# Designing a nanobody against thioredoxin domain-containing protein 17

The target is thioredoxin domain-containing protein 17 from Digenea, a group of parasitic flatworms. The site considered here spans helices, strands and nearby loops.

Target sequence: MCFVHRTMPAEQKFVESIDDLLSTAKAALQKNHHAFVFFSGSTDLKTGDSWCLTCQKAEPVLEDCLKFSKDGDVFMMIEVGTESEWKSPDNKFRTHPVFQLKNIPTVVSLKLTGDDLSVVNRIESTNCHDKAALEKLLNA

Starting nanobody: QLQLVESGGGLVQAGGSMRLSCAASRNIEKLRVGWHRQAPGKQRELVAKIGLIFPYYADSVKGRFTISRDNTKNTVYLQMNSLKVEDTAVYYCAAFDYSIGETYWGQGTQVTVSS

Modelled complex:
Amino acid sequence: MCFVHRTMPAEQKFVESIDDLLSTAKAALQKNHHAFVFFSGSTDLKTGDSWCLTCQKAEPVLEDCLKFSKDGDVFMMIEVGTESEWKSPDNKFRTHPVFQLKNIPTVVSLKLTGDDLSVVNRIESTNCHDKAALEKLLNA
Amino acid sequence: QLQLVESGGGLVQAGGSMRLSCAASRNIEKLRVGWHRQAPGKQRELVAKIGLIFPYYADSVKGRFTISRDNTKNTVYLQMNSLKVEDTAVYYCAAFDYSIGETYWGQGTQVTVSS
């Protein structure tokens, strides 16, 4: 078996729960790597696309910018709910003590201090189309 | 401007496996690609997609189906294991072009799972 090891961008993961998100982030951060999260409106099964057009437009820019991340980093995506679920003020991502989302799309970088996760950088809404902002965030 | 052609469908017994292929007429590296299905009397629904970030699966197929792509062959695959009668449907390959906001569809391939 031939294995080629070289500098690679962040591992991409779809996470289905906040618990999985947090454990995945901690695993990378405990190894002194970076953890990033993309919060997107949920996929509409009829269309195959997020109901959130701005989130859809952010996806290709994010993929292009993953080249600025490092081997061992993790880049996660999590869906925040249907449009009606997202618009609820009780949405668990809006009320979460770490994330406290106000807008989607949102991309964050995380850090771990002791056992506590916190957001280091946050990019929201149409700024998630901004290549320079994403490059700065991912090249942490 | 993008043509998608599915193949690999047919008849299979419940519990069996089948692999669908979708040949694209041009490079698909920067597209989100996926599989949808339409069962008789139902609306077309997403089965799986693999985009610029990661694969996504509908709850009904998680753990049984695997989407993959070979960009050098401009081909998308759907490996279907542990097939159930309710997986019976026409399966459509789809590709979404982010730059123009358009979705391209294949003609579909029939998958029939017999009990």

All structures and outcomes below are computed predictions that no measurement has verified. Residues are numbered sequentially along each chain, not by an antibody scheme. Each step mutates the current lead, the best binder so far, and is judged against it.

## 1. R32Y

What happens when tyrosine replaces Arg32 in the binder's CDR1?

Prediction: R32Y comes out behind. An aromatic ring replaces a positive charge, but neither design docks reliably, so contacts cannot explain the setback.

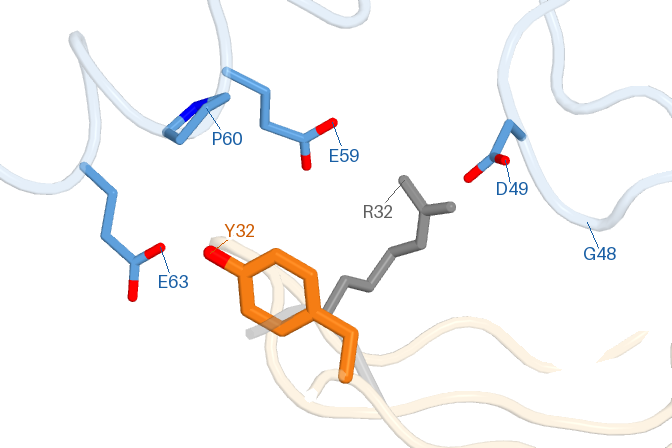
R32Y, old side chain in gray and new in orange, with target Gly48, Asp49, Glu59, Pro60 and Glu63 in blue. Dashes in these pictures mark polar contacts in a single prediction; the discussion ignores those that don't recur across predictions.

## 2. F54L

How does leucine compare with Phe54 in CDR2?

Prediction: F54L falls behind. The side chain stays hydrophobic but loses its ring, and the nanobody's placement remains uncertain.

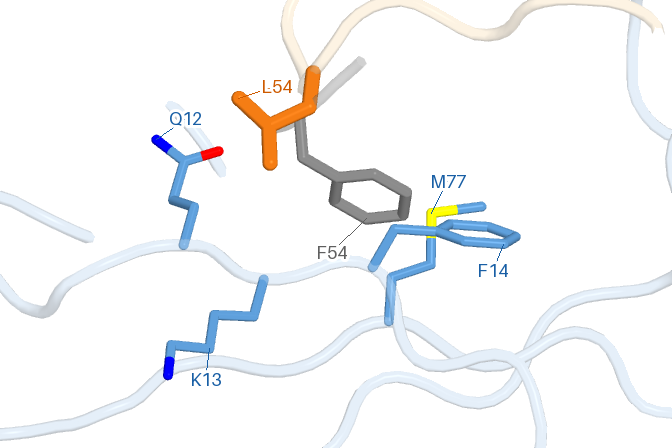
F54L beside target Gln12, Lys13, Phe14 and Met77.

## 3. R32K

What if lysine supplies the positive charge at binder position 32?

Prediction: R32K finishes about level and is not kept. The docking is still unresolved.

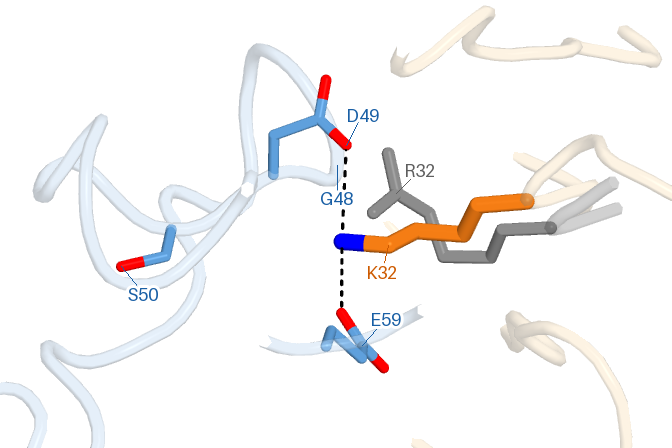
R32K with target Gly48, Asp49, Ser50 and Glu59.

## 4. P55L

What follows from exchanging CDR2's Pro55 for leucine?

Prediction: P55L makes little difference. Removing proline's backbone constraint yields no dependable pose, and the starting design stays.

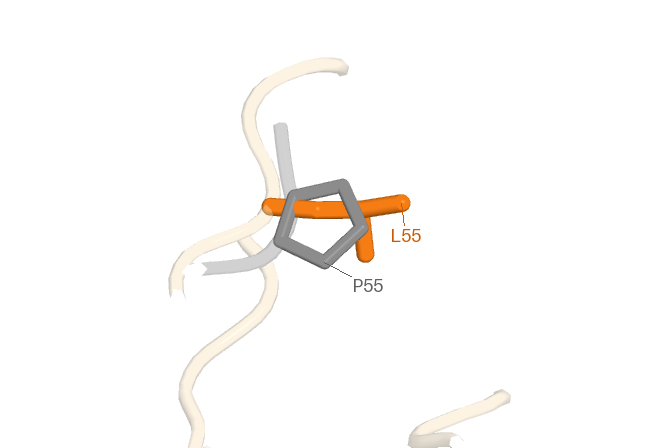
P55L, with no target residue near enough to draw.

## 5. Y98R

How does arginine fare in place of Tyr98 in CDR3?

Prediction: Y98R comes out behind. The tyrosine may offer something a flexible cation cannot, but neither complex is defined well enough to say what.

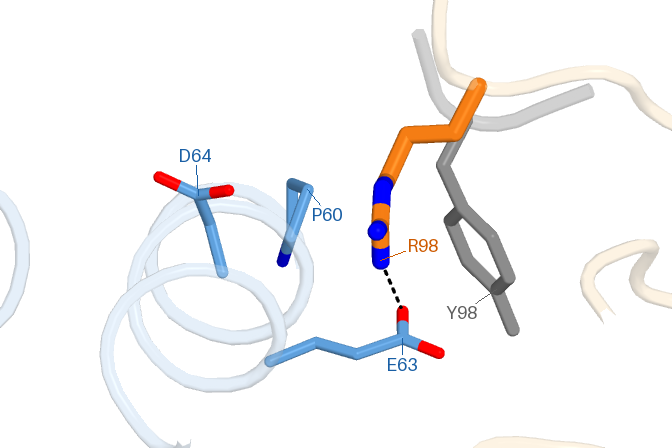
Y98R near target Pro60, Glu63 and Asp64, with the old binder overlaid on the new pose.

## 6. Y56L

What does leucine do in place of CDR2's Tyr56?

Prediction: Y56L roughly ties with the current lead. Leu56 rests against target Phe14, where previously no placement was reliable, but the mutation is not retained.

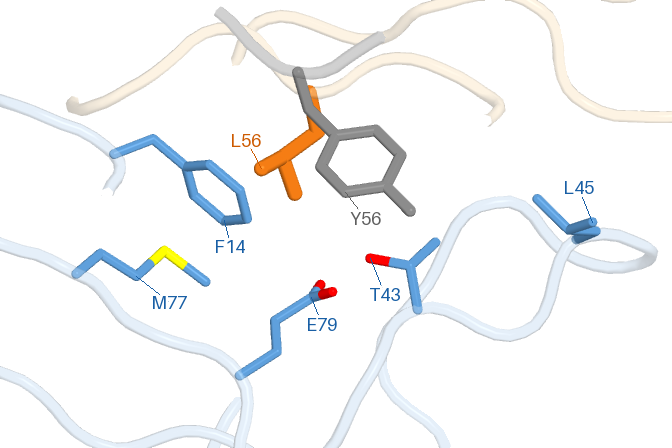
Y56L among target Phe14, Thr43, Leu45, Met77 and Glu79.

## 7. R32H

What about histidine at binder position 32?

Prediction: R32H lands behind, with no settled pose. Since lysine holds level while tyrosine and the mostly neutral histidine lose ground, a long, positive side chain seems preferred here.

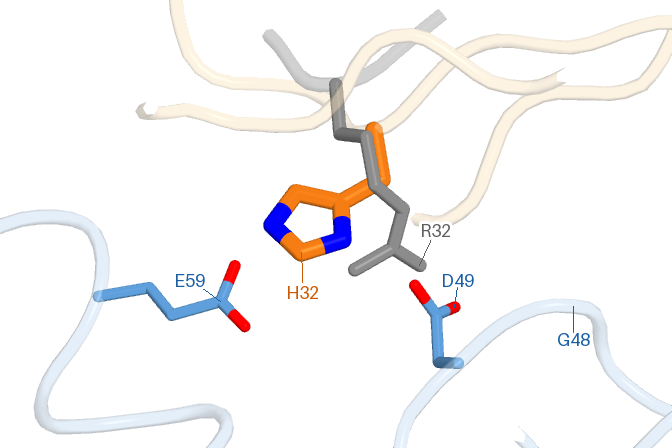
R32H with target Gly48, Asp49 and Glu59.

## 8. L52I

Does it matter if CDR2's Leu52 becomes its isomer, isoleucine?

Prediction: L52I comes out about even and is left aside. Neither version has trustworthy contacts to compare.

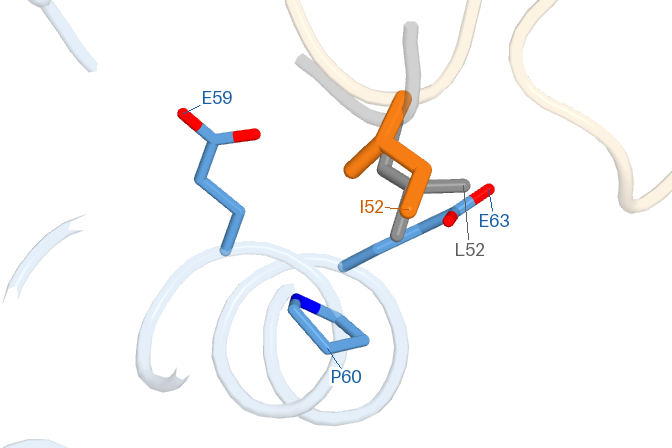
L52I beside target Glu59, Pro60 and Glu63.

## 9. I53L

And the reverse exchange next door, at binder Ile53?

Prediction: I53L comes out ahead and becomes the current lead. The nanobody now takes a definite position, with Leu53 against target Glu63. Moving the branch one carbon away from the backbone may help the side chain fit.

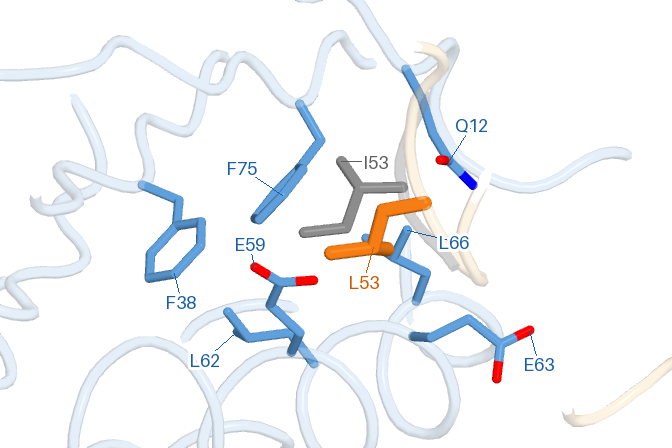
I53L among target Phe38, Glu59, Leu62, Glu63 and Phe75.

## 10. F96R

What happens when CDR3's hydrophobic Phe96 becomes arginine?

Prediction: F96R comes out far ahead and is carried forward. Phe96 has no consistent partner, whereas Arg96 lies against target Asp49, forms a salt bridge with it and hydrogen-bonds to target Gln56. A positive hydrogen-bond donor plausibly suits this acidic, polar patch.

Elsewhere, binder Lys30 gains a salt bridge to target Glu63, and binder Arg32 and His36 hydrogen-bond to the target backbone at Thr47 and Lys46, respectively. Binder Tyr56 loses contact with target Phe14.

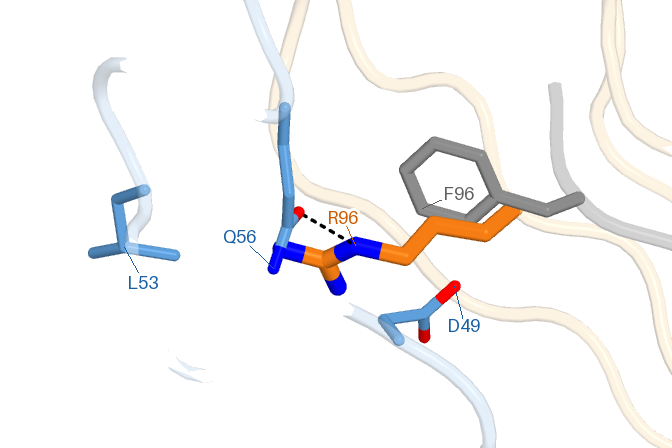
F96R with target Asp49, Leu53 and Gln56.

## 11. F54Y

What does adding a hydroxyl to binder Phe54 do?

Prediction: F54Y ends about level, so phenylalanine stays. Both rings meet target Phe14 and Met77. Tyrosine gives up target Gln12, Lys13 and Phe75, suggesting those contacts are dispensable for this residue.

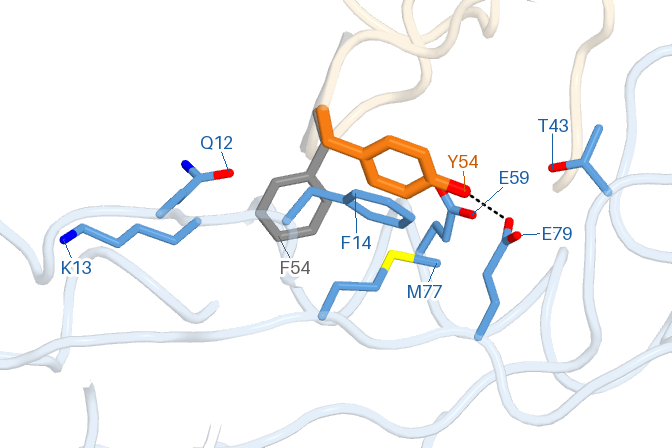
F54Y near target Gln12, Lys13, Phe14, Met77 and Glu79.

## 12. L53R

How does arginine fare at binder position 53?

Prediction: L53R drops far behind. Leucine nestles against target Phe38, Glu59 and Glu63, while arginine lies against target Gln12 instead. New contacts appear elsewhere, but binder Lys30, Arg32 and His36 lose the bonds gained in step 10. Despite the nearby glutamates, this spot probably needs nonpolar packing.

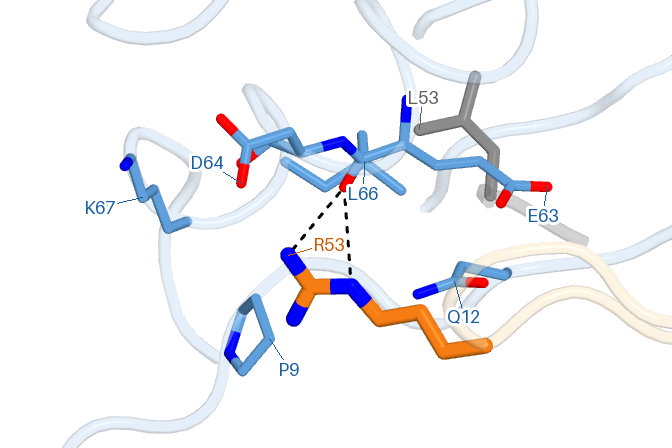
L53R near target Gln12, Glu63, Asp64 and Leu66, with the old binder superimposed on the new pose.

## 13. R96H

What changes when histidine replaces binder Arg96?

Prediction: R96H comes out far behind. Histidine still touches target Asp49 but lacks the salt bridge and the hydrogen bond to target Gln56. Binder Tyr98 also leaves Asp49, bonding to target Glu59 instead. Arginine's reach and charge appear to matter, since neither histidine nor phenylalanine matches it.

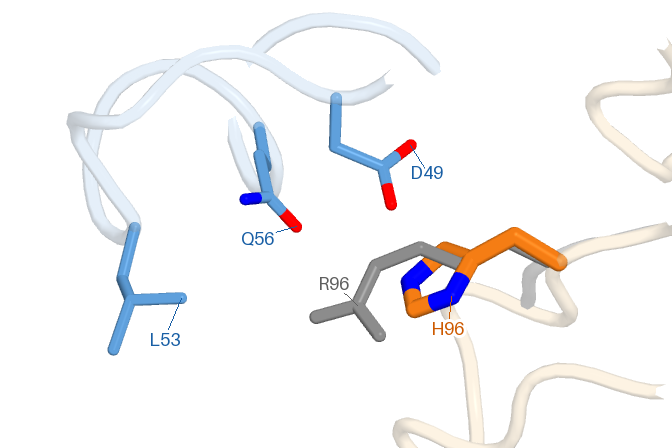
R96H with target Asp49, Leu53 and Gln56.

## 14. P55I

What if isoleucine replaces CDR2's Pro55?

Prediction: P55I moves ahead and joins the current lead. Neither residue holds a lasting target contact. Binder Leu52 gains packing against target Glu59, while binder His36 loses its bond to the backbone of target Lys46. The benefit may come indirectly through loop shape, though leucine here brought none in the starting design.

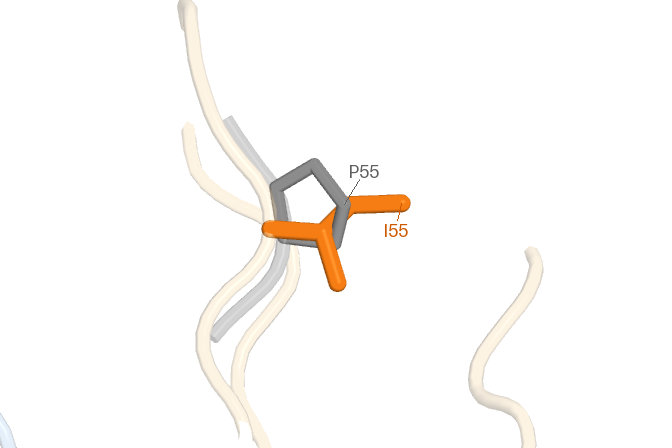
P55I, with no target residue within drawing distance.

## 15. L53N+Y98S

How do two polar replacements fare together, asparagine in CDR2 and serine in CDR3?

Prediction: L53N+Y98S finishes far behind. Binder position 53 trades target Glu59, Leu62, Glu63 and Phe75 for Gln12. Binder Ser98 keeps target Pro60 but loses tyrosine's hydrogen bond to Asp49 and its packing along Asp49, Gln56 and Glu59. Binder Lys30 loses its salt bridge too. Lost packing is a likely cause, but the mutations' shares cannot be separated.

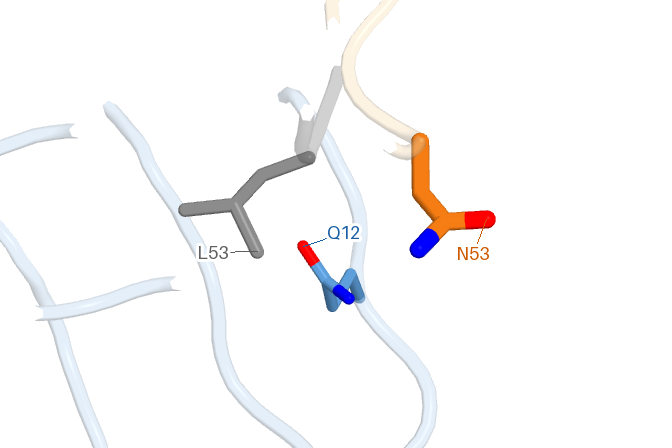
L53N beside target Gln12, with the old binder overlaid on the new pose.

## 16. K30R

How does arginine compare with CDR1's Lys30?

Prediction: K30R runs about even and is not adopted. It keeps the salt bridge to target Glu63 and adds one to target Asp64, so an extra charge pair need not improve a design.

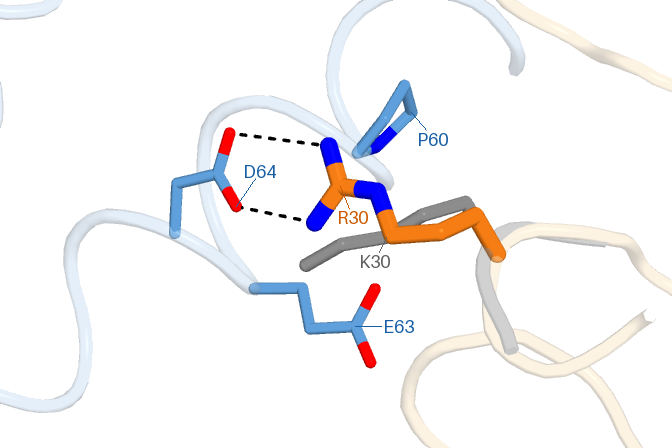
K30R with target Pro60, Glu63 and Asp64.

## 17. F54Y+Y56L

What happens when CDR2 takes tyrosine at 54 and leucine at 56 together?

Prediction: F54Y+Y56L comes out ahead and is kept. Binder Tyr54 preserves packing with target Phe14 and Met77 and adds a hydrogen bond to Glu79. Binder Tyr56 leans on target Leu45, whereas Leu56 only grazes target Phe14, Thr43 and Glu79. Binder His36 regains its bond to the backbone of target Lys46, and binder Leu53 reaches target Met77.

Each mutation alone was level in an earlier lead, so neither earns sole credit. The smaller Leu56 may give Tyr54 room, though the intervening mutations could also matter.

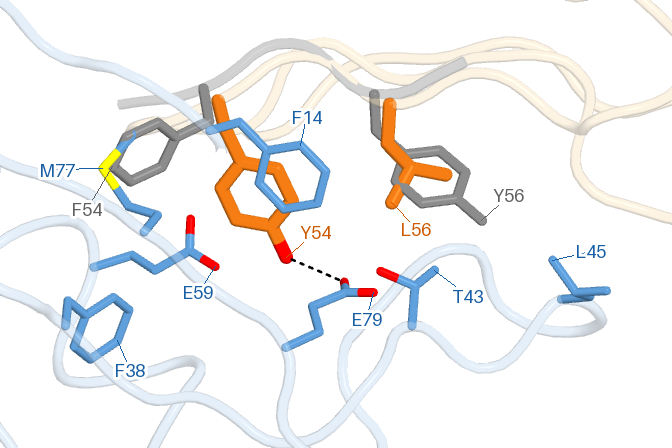
F54Y+Y56L among target Phe14, Thr43, Leu45, Met77 and Glu79.

## What this target wants

The best design carries I53L+F54Y+P55I+Y56L+F96R. It comes out far ahead of the start in the prediction, with a confidently modelled interface.

Final nanobody: QLQLVESGGGLVQAGGSMRLSCAASRNIEKLRVGWHRQAPGKQRELVAKIGLLYILYADSVKGRFTISRDNTKNTVYLQMNSLKVEDTAVYYCAARDYSIGETYWGQGTQVTVSS

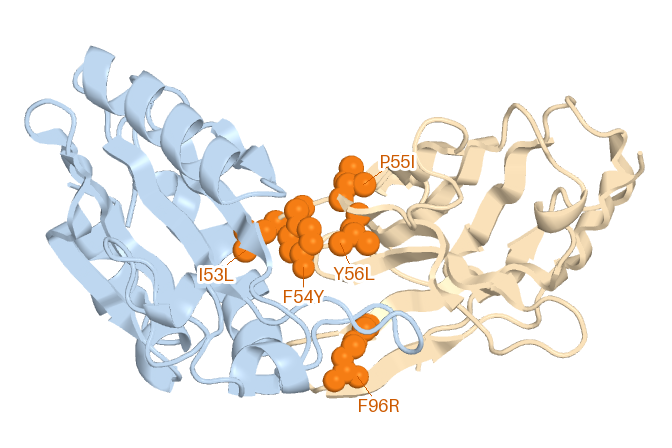
The final complex, with the target pale blue, the binder pale orange and the mutated side chains as orange spheres.

The predictions favor a hydrophobic CDR2 anchor. Binder Leu53 fits against target Phe38, Leu62, Phe75 and Met77, while binder Leu52 covers target Glu59, Pro60 and Glu63. Binder position 54 suits an aromatic ring against target Phe14 and Met77, preferably tyrosine paired with Leu56. Isoleucine is favored over proline at 55, apparently indirectly.

They also favor long, positive side chains facing the target's acids: binder Arg96 and Arg32 at Asp49, and lysine or arginine at binder position 30 for Glu63. Binder Tyr98 adds broad packing and a hydrogen bond. Binder His36, Leu46 and Lys49 hold the target loop from Thr43 to Gly48, and binder Lys62 pairs with target Glu16, although no step tests these positions.

The predictions argue against charged or polar replacements for binder Leu53, histidine or phenylalanine at 96, histidine or tyrosine at 32, and removing the rings at 54 or 98.